# Exploring antibody substitutions against HypA

The target is hydrogenase maturation factor HypA, its residues written without a prefix: MHELGITQGIAEAVLDAVADARVTCVHLEIGRLSGVVADSVRFCFDLVAEGTALEGARLEIAEPAGWGACRDCGNEFDVTGPIALCRCGGGDVAVLAGRELRIRSVEVE

The starting antibody Fv, its heavy (H:) and light (L:) chains each numbered sequentially: VH: QVQLVQSGAEVKKPGASVKVSCKAFGYTFTKHVIHWVRQAPGQGLEWVGWIIPLDGTTNYAQKFQGRVTMTRDTSISTAYMELSRLRSDDTAVYYCARFPPGIEARVIWGQGTMVTVSS VL: DIQMTQSPSSVSASVGDRVTIACRASESVNKYLNWYQQRPGKAPQLLIYAASNLLSGVPSRFSGSGSGTDFTLTINSLQPEDFATYYCQQRKYKTRTFGGGTKLEIK

Modelled complex:
Amino acid sequence: MHELGITQGIAEAVLDAVADARVTCVHLEIGRLSGVVADSVRFCFDLVAEGTALEGARLEIAEPAGWGACRDCGNEFDVTGPIALCRCGGGDVAVLAGRELRIRSVEVE
Amino acid sequence: QVQLVQSGAEVKKPGASVKVSCKAFGYTFTKHVIHWVRQAPGQGLEWVGWIIPLDGTTNYAQKFQGRVTMTRDTSISTAYMELSRLRSDDTAVYYCARFPPGIEARVIWGQGTMVTVSS
Amino acid sequence: DIQMTQSPSSVSASVGDRVTIACRASESVNKYLNWYQQRPGKAPQLLIYAASNLLSGVPSRFSGSGSGTDFTLTINSLQPEDFATYYCQQRKYKTRTFGGGTKLEIK
């Protein structure tokens, strides 16, 4: 499962970063344009965390919406899909948010 | 709270350059376009240009092409506007602003930076 | 760059009056036109976006209309706090041209 592998990778990165500390919370960003389903990551997290320093930790997931700026006219707008088109007719769009897939922070004891 | 904080007032001689800074607080700096607008004393608003902080893409008003450079430093959430070959009619308050489009978009203005060009 | 022409450049009016301010673009900007209010010593504040939409919190005595090249801002029943300068701004093209402003003075 795609999200299971992603969740395993997140868990490995957190465990590598905290050494022997017990983790109480993991803060993730999973953007709505990332192609990763946040609810599936939540489901997988408890399974992946079992028997590790992550066991029992809270998982807090922010899900930034897609957001873009047109490089032709400078307008900002919601991006809801893989193709972004500005109301000016321009297709040269900087995606400013929504593609995040990262660990924001980790809380430890 | 979301805000834009600009550098202090400048007094310059004709022919010099000025670089105004605009530091963003309370939001992710790379998620919004920054605009620069100036207003000479007793005069109307004049759009100078915009920058997309994420990738540095800029666009300038024709009047300022060749004299203005907009940059940013994302590590300190700061945008810059540099205006060169100053002349007395460049005397103005220079604002940075966040102008997101949309129905409930909030417009955030910096406090303004007075630039005075005098001999 | 698109030219934005406002008229009149100034208006004197009394509390309770109806005031209309015009803005003309040198070429069509469709409905991509904003109106701003600037009080003395303050940064401009958005009143109306997309020609006719009031920003949340703006009194209903303000209204905007028009599309293409000709736009108006109307203030019904002028109040003392409406003493300010008003600007239109086009947002269709990569430049963001402002009109020259209309100063509203209370008699």
């Amino acid at each position: 499962m795609h999200e299971l592998g992603i969740t395993q990778g997140i868990a490995e990165a957190v465990l590598d970063a905290v050494a022997d500390a017990r983790v109480t919370c993991v803060h993730l960003e999973i953007g709505r344009l990332s192609g990763v389903v946040a609810d599936s990551v939540r489901f997988c997290f408890d399974l992946v965390a079992e028997g590790t320093a992550l066991e029992g930790a809270r998982l807090e997931i922010a899900e930034p919406a897609g957001w873009g700026a047109c490089r032709d006219c400078g307008n900002e707008f919601d991006v809801t899909g893989p193709i972004a088109l500005c109301r000016c007719g321009g297709g040269d769009v900087a995606v400013l948010a929504g593609r995040e897939l990262r660990i924001r922070s980790v809380e430890v004891e | 709270q979301v805000q834009l904080v600009q550098s202090g007032a400048e007094v310059k001689k004709p022919g010099a350059s000025v670089k105004v800074s605009c530091k963003a607080f309370g939001y992710t700096f790379t998620k919004h376009v920054i605009h620069w607008v100036r207003q000479a004393p007793g005069q109307g608003l004049e759009w100078v240009g915009w920058i997309i902080p994420l990738d540095g893409t800029t666009n300038y008003a024709q009047k300022f092409q060749g004299r203005v450079t907009m940059t940013r430093d994302t590590s300190i959430s700061t945008a810059y506007m540099e205006l060169s070959r100053l002349r007395s009619d460049d005397t103005a308050v220079y604002y940075c602003a966040r102008f997101p489009p949309g129905i409930e978009a909030r417009v955030i203005w910096g406090q303004g930076t007075m630039v005075t060009v005098s001999s | 760059d698109i030219q934005m022409t406002q008229s009149p450049s100034s208006v004197s009016a009394s509390v309770g009056d109806r005031v209309t301010i015009a803005c003309r673009a040198s070429e069509s900007v469709n409905k991509y036109l904003n109106w701003y209010q600037q009080r003395p010593g303050k940064a401009p504040q958005l009143l109306i976006y997309a020609a006719s939409n009031l920003l949340s919190g703006v009194p209903s005595r303000f209204s905007g209309s028009g599309s293409g090249t000709d736009f108006t801002l109307t203030i019904n029943s002028l109040q003392p706090e409406d003493f300010a300068t008003y600007y239109c701004q086009q947002r269709k093209y990569k430049t963001r041209t402002f009109g020259g402003g209309t100063k509203l003075e209370i008699k």

All structures and outcomes here are computed predictions rather than measurements.

## Design 1

Q: Do H:K31E and H:H32F undermine what the starting template does well?

A: Yes, predicted binding falls sharply. In CDR-H1, H:K31 packs against A97 and forms a salt bridge with E100, while H:H32 hydrogen-bonds to E76. Glutamate reverses the first charge, and phenylalanine cannot make that hydrogen bond. Either could matter, but the variant cannot be placed reliably on HypA.

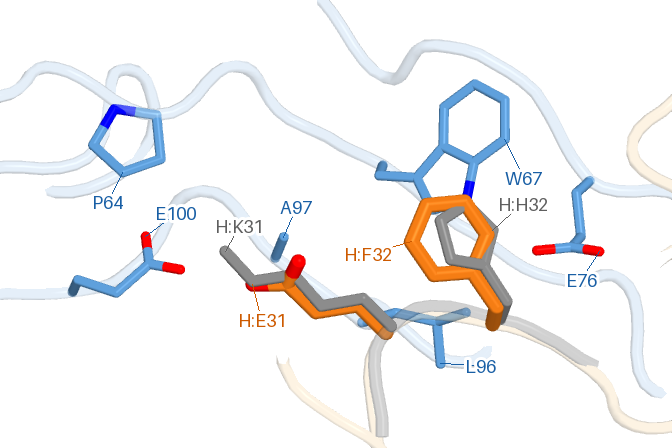
H:K31E and H:H32F near E76, A97 and E100, with old side chains gray, new ones orange and target residues blue. Only one of the repeated predictions is pictured each time, with dashes for its possible hydrogen bonds; the text counts only contacts that most of the models share.

## Design 2

Q: Pick the word for binding with H:D55E and H:T57E: stronger or weaker?

A: Weaker, the prediction says. Both CDR-H2 positions meet R71, H:D55 through a salt bridge and H:T57 through packing. Glutamates suit an arginine in charge, but two longer side chains may fit poorly. Their contacts are too uncertain to confirm this.

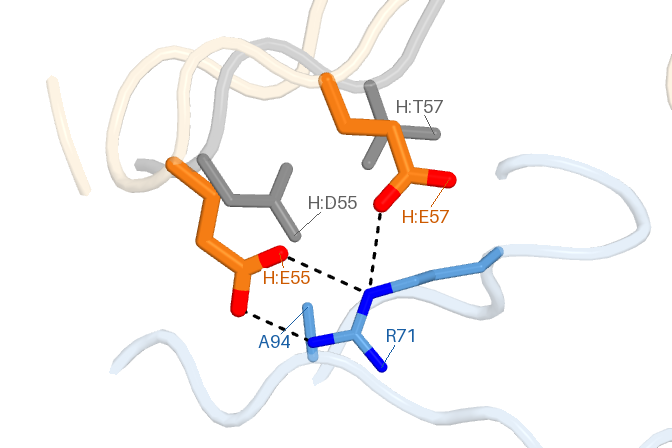
H:D55E and H:T57E with R71 and A94.

## Design 3

Q: Is it correct to say that H:T57D with L:Y32H outperforms the template?

A: Incorrect; it is predicted to underperform. Each original residue rests against a target arginine, H:T57 on R71 and L:Y32 on R87. Aspartate lacks threonine's methyl group and histidine has a smaller ring than tyrosine, so packing may suffer, though no dependable structure shows it.

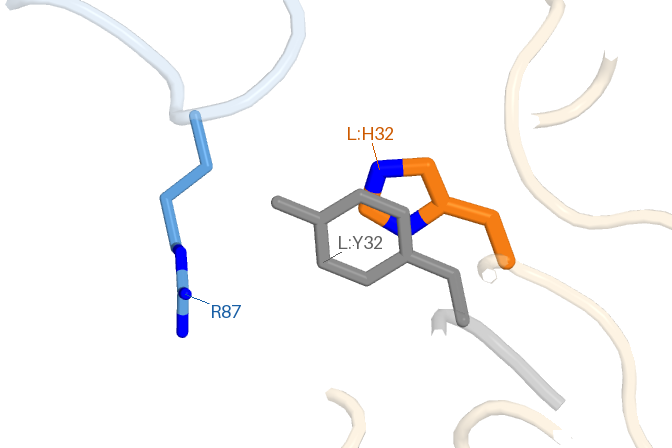
L:Y32H beside R87.

## Design 4

Q: I'm worried H:K31Q and H:D55Y might wreck binding. Should I be?

A: Yes, binding is predicted to worsen. Neutral residues replace the charged partners of E100 and R71, and tyrosine adds a bulky ring to CDR-H2. The variant's placement is uncertain, so lost charge cannot be separated from poor fit.

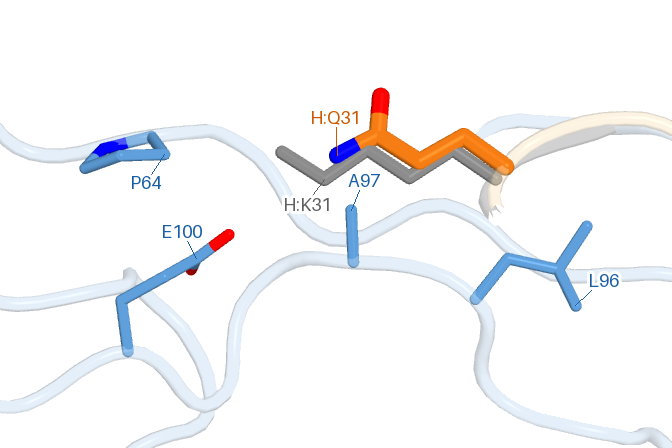
H:K31Q near A97 and E100.

## Design 5

Q: Do H:H32R and L:K92A undermine what the template does well?

A: No, they are predicted to build on it. H:R32 keeps the packing against E76 and replaces histidine's hydrogen bond with a salt bridge, a natural match for this acidic strand residue. In CDR-L3, L:K92 only grazes C73, and alanine makes no lasting contact. The salt bridge is a plausible contributor, but neither substitution is tested alone. Both enter the template.

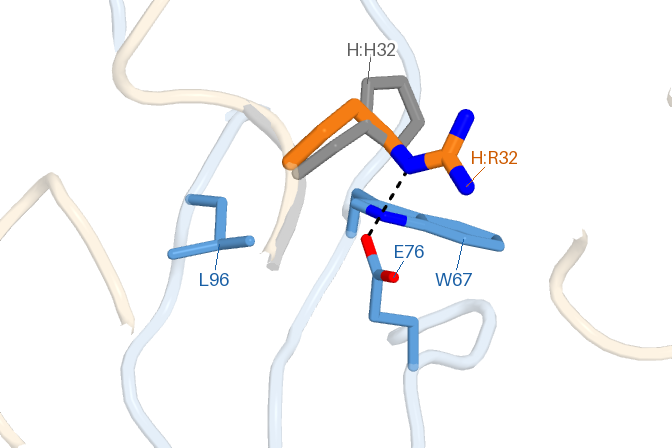
H:H32R with W67, E76 and L96.

## Design 6

Q: Which word fits binding with H:K31E and L:R91G: stronger or weaker?

A: Stronger, as modelled. L:R91 hydrogen-bonds to N75 but holds a positive charge close to R87. Glycine gives up the N75 bond and removes that charge, keeping a backbone hydrogen bond to R87. H:E31 still packs against A97, but now faces E100 with a like charge instead of a salt bridge. Relief near R87 may outweigh that apparent cost.

Both substitutions carry forward. In this new template, H:R32 and H:P101 rest on W67 rather than E76.

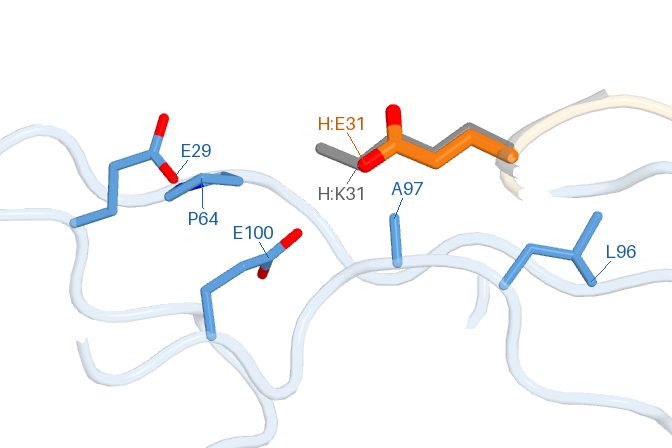
H:K31E with L96, A97 and E100.

## Design 7

Q: Is it correct that H:L54G with L:R96L binds better than the template?

A: Incorrect; computed binding is weaker. Glycine loses most of H:L54's hydrophobic contact with target L96, although H:I52 now packs there. On the light chain, leucine loses L:R96's hydrogen bonds to N75 and the C73 backbone, and merely brushes C73. Either loss could explain the decline.

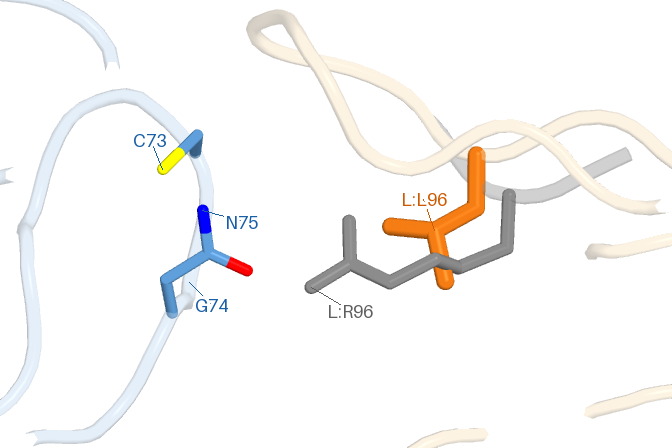
L:R96L beside C73, G74 and N75.

## Design 8

Q: Should I worry that H:T57D and L:K94V might wreck binding?

A: Yes, it is predicted to worsen greatly, with no trustworthy arrangement of the complex. In the template, H:T57 lies against R71 and L:K94 against D72. Valine lacks the reach and positive charge that suit this acidic loop residue. H:T57D has now appeared in two setbacks, though never alone.

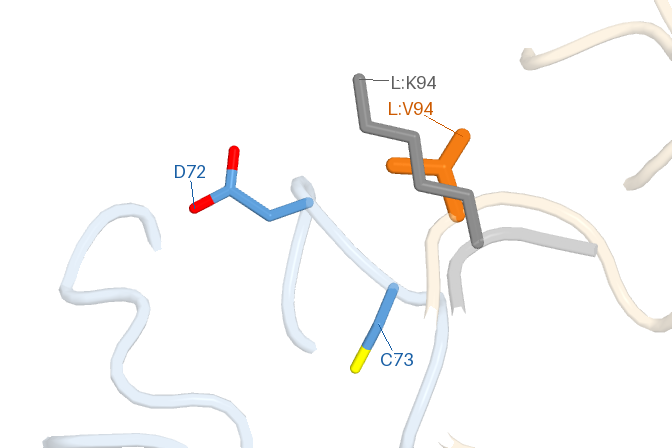
L:K94V near D72 and C73.

## Design 9

Q: Do H:D55G and L:G91L undermine the template?

A: No, the variant keeps pace in the prediction, and the template stays. Glycine loses the R71 salt bridge, while L:L91 retains the backbone hydrogen bond to R87. Elsewhere, L:K94 gains packing against C73 and L:R96 a hydrogen bond to the G74 backbone. These gains may compensate, or the bridge may be dispensable.

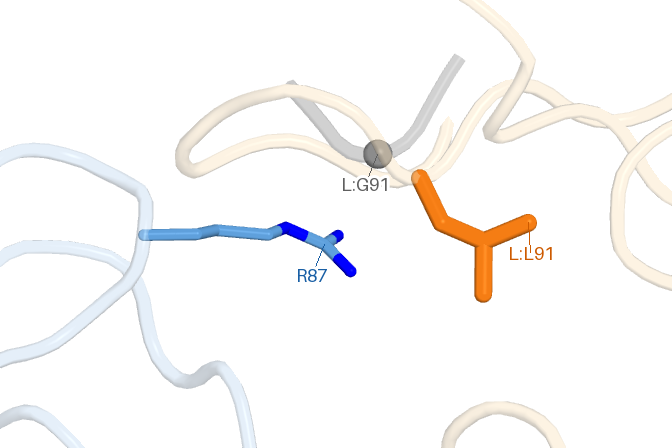
L:G91L beside R87.

## Design 10

Q: With H:T30Q and H:W50Y, is binding stronger or weaker?

A: Weaker, by prediction. H:T30 and its replacement both just skim target L96. H:W50 spreads its broad ring across R71, C73 and G74. Tyrosine hydrogen-bonds to the backbone of all three but no longer packs against R71, and H:I52 loses its contact with A69. Covering this loop may matter more than adding hydrogen bonds.

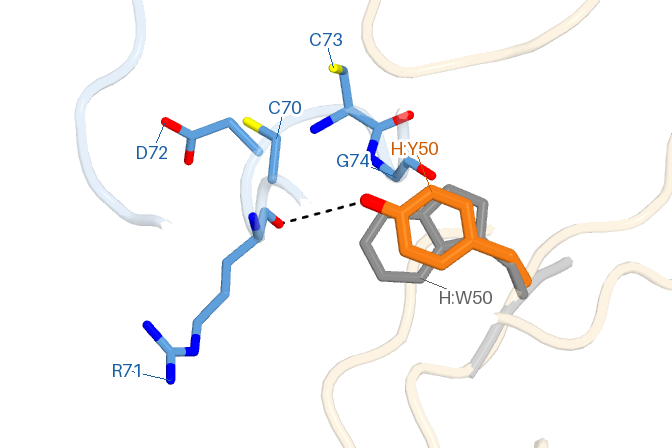
H:W50Y with the target segment from C70 to G74.

## Design 11

Q: Is it correct to say that H:D55L with H:P101T outperforms the template?

A: Incorrect; it is predicted to fall far behind. Leucine offers R71 a hydrophobic group in place of a countercharge. In CDR-H3, threonine replaces the rigid proline that packs against W67, possibly changing the loop's shape. These remain inferences, since the new contacts cannot be assigned confidently.

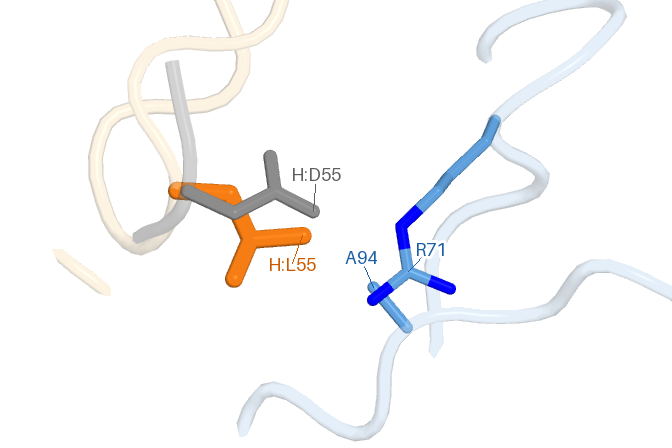
H:D55L with R71 and A94.

## Design 12

Q: I'm worried about H:R32L and L:Y32F. Should I be?

A: Yes, binding is expected to weaken. Leucine loses H:R32's packing against W67 and only brushes E76 and target L96. Arginine's long reach and flat, charged tip may suit the tryptophan ring better. L:F32 still packs against R87, which points toward the heavy-chain substitution without isolating it.

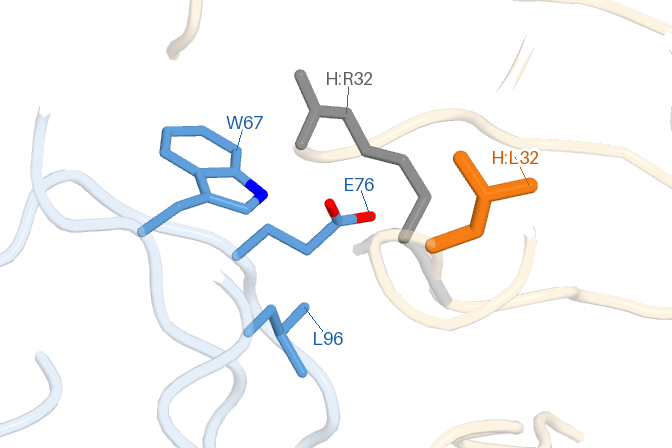
H:R32L near W67, E76 and L96.

## Design 13

Q: Do H:W50I and H:P101A undermine what the template does well?

A: Yes, modelled binding declines. Isoleucine keeps only G74 from tryptophan's footprint, and H:I52 again loses A69. Alanine packs against W67 and E76, H:R32 regains its E76 salt bridge, and H:T57 hydrogen-bonds to R71. That these gains fall short again suggests the large ring matters.

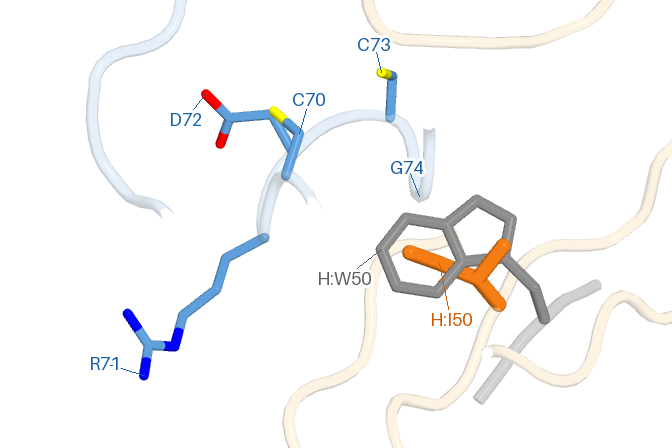
H:W50I with R71, C73 and G74.

## Design 14

Q: Pick the word for binding with H:T57Q and L:Y32E: stronger or weaker?

A: Neither; predicted binding is about equal, and the template stays. Glutamine preserves the packing against R71. L:E32 still rests on R87 and adds a salt bridge, but L:G91 loses its backbone hydrogen bond to the same arginine. The gain and loss may cancel.

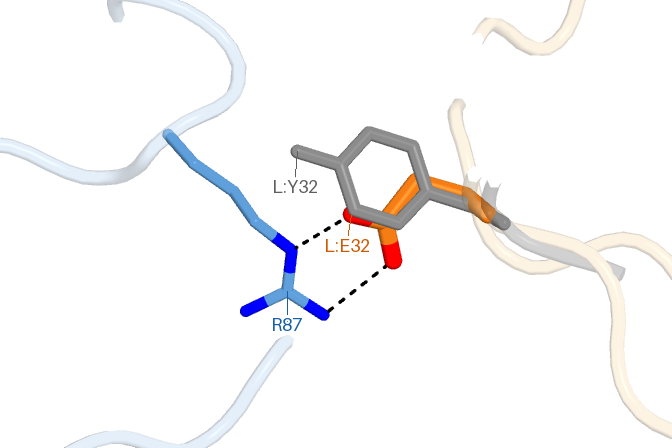
L:Y32E beside R87.

## Design 15

Q: Is it correct that H:E31D with H:F99Y outperforms the template?

A: Incorrect; it underperforms in the prediction. Aspartate keeps the charge but is one carbon shorter, and packing against A97 gives way to glancing contacts with target W67, E76, L96 and A97. H:F99 and its tyrosine replacement both scarcely reach E76. Lost reach in CDR-H1 is a reasonable, unproven explanation.

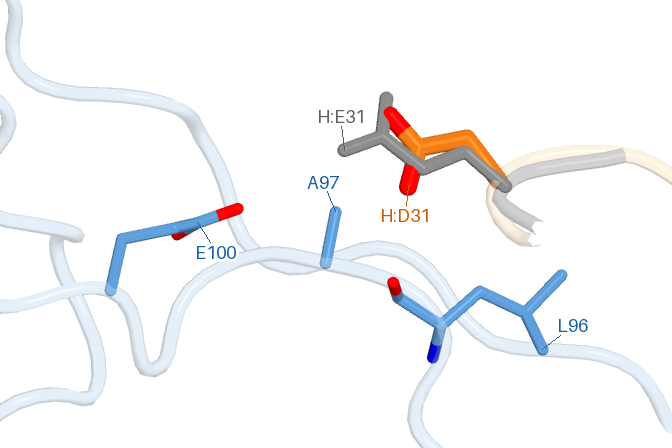
H:E31D near L96, A97 and E100.

## Design 16

Q: Should I worry that H:D55A and H:P101I might wreck binding?

A: Yes, a large drop is predicted. Alanine cannot form the R71 salt bridge, and isoleucine puts a larger, branched side chain where proline meets W67. Design 9 tolerates losing that bridge, so crowding or altered loop shape may contribute. No reliable structure emerges to settle it.

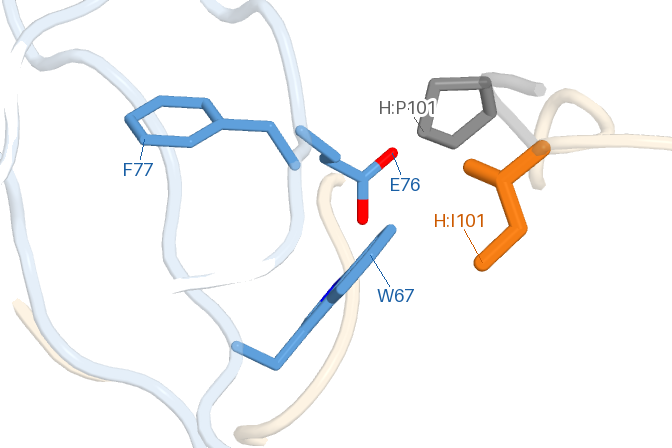
H:P101I with W67, E76 and F77.

## Design 17

Q: Do H:L54Y and H:P101V undermine the template?

A: No, computed binding keeps pace, and neither is carried forward. Tyrosine packs against target L96 as leucine does. Valine contacts W67 and E76, while H:R32 recovers its packing and salt bridge with E76. Proline is therefore replaceable here, perhaps because valine is also compact and nonpolar.

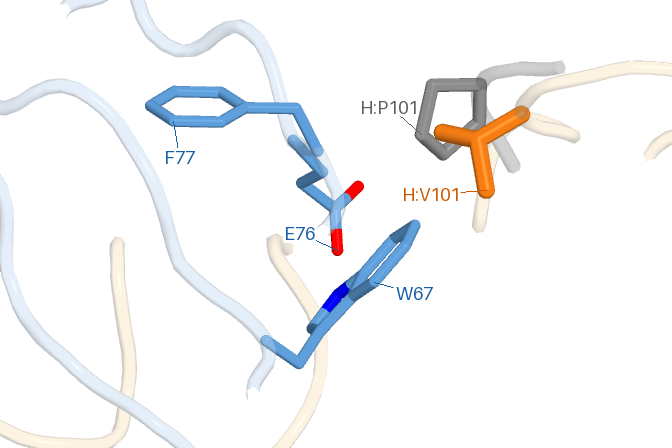
H:P101V with W67, E76 and F77.

## Design 18

Q: Which word fits binding with L:G91D and L:Y93S: stronger or weaker?

A: Stronger, as predicted. L:D91 keeps the backbone hydrogen bond to R87 and adds a salt bridge, placing an opposite charge where the starting antibody has a like one. L:Y93 and its serine replacement both only graze C73. Charge pairing is the likelier explanation, although serine's share is not isolated. Both substitutions are kept.

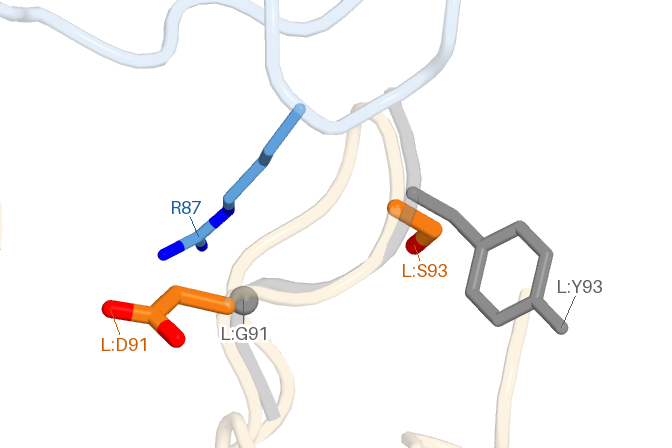
L:G91D and L:Y93S with R87.

## What HypA wants from a binder

Design 18 is the best overall, differing from the start by H:K31E, H:H32R, L:R91D, L:K92A and L:Y93S. Its predicted binding is far better than the start's, and its interface is modelled with moderate confidence.

Its sequence: VH: QVQLVQSGAEVKKPGASVKVSCKAFGYTFTERVIHWVRQAPGQGLEWVGWIIPLDGTTNYAQKFQGRVTMTRDTSISTAYMELSRLRSDDTAVYYCARFPPGIEARVIWGQGTMVTVSS VL: DIQMTQSPSSVSASVGDRVTIACRASESVNKYLNWYQQRPGKAPQLLIYAASNLLSGVPSRFSGSGSGTDFTLTINSLQPEDFATYYCQQDASKTRTFGGGTKLEIK

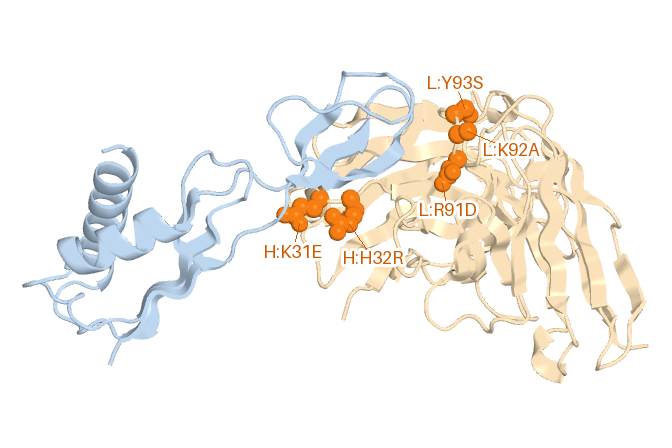
The whole final complex, with HypA pale blue, the antibody pale orange and side chains that differ from the start as orange spheres.

Along the target's strands, the predictions favor arginine at H:32, within reach of W67 and E76, and a compact nonpolar residue such as proline or valine at H:101. H:V33 holds E76 through packing and a backbone hydrogen bond. Leucine or tyrosine at H:54 covers target L96, and at H:31, reaching A97 may matter more than complementing E100.

Around the R71 to G74 turn, they favor a broad tryptophan at H:50, supported by H:I52 and an uncharged threonine or glutamine at H:57. H:D55 pairs with R71, and only the design with glycine there holds level without it. The long, basic L:K94 and L:R96 supply packing and hydrogen bonds to the target backbone, respectively. At R87, the preference is for aspartate at L:91, with L:Y32 packing alongside.

Because substitutions come in pairs, the cautions are tentative. The predictions favor avoiding positive charge at L:91, acids at H:57, larger residues at H:55, threonine or isoleucine at H:101, and smaller side chains at H:50, L:94 and L:96.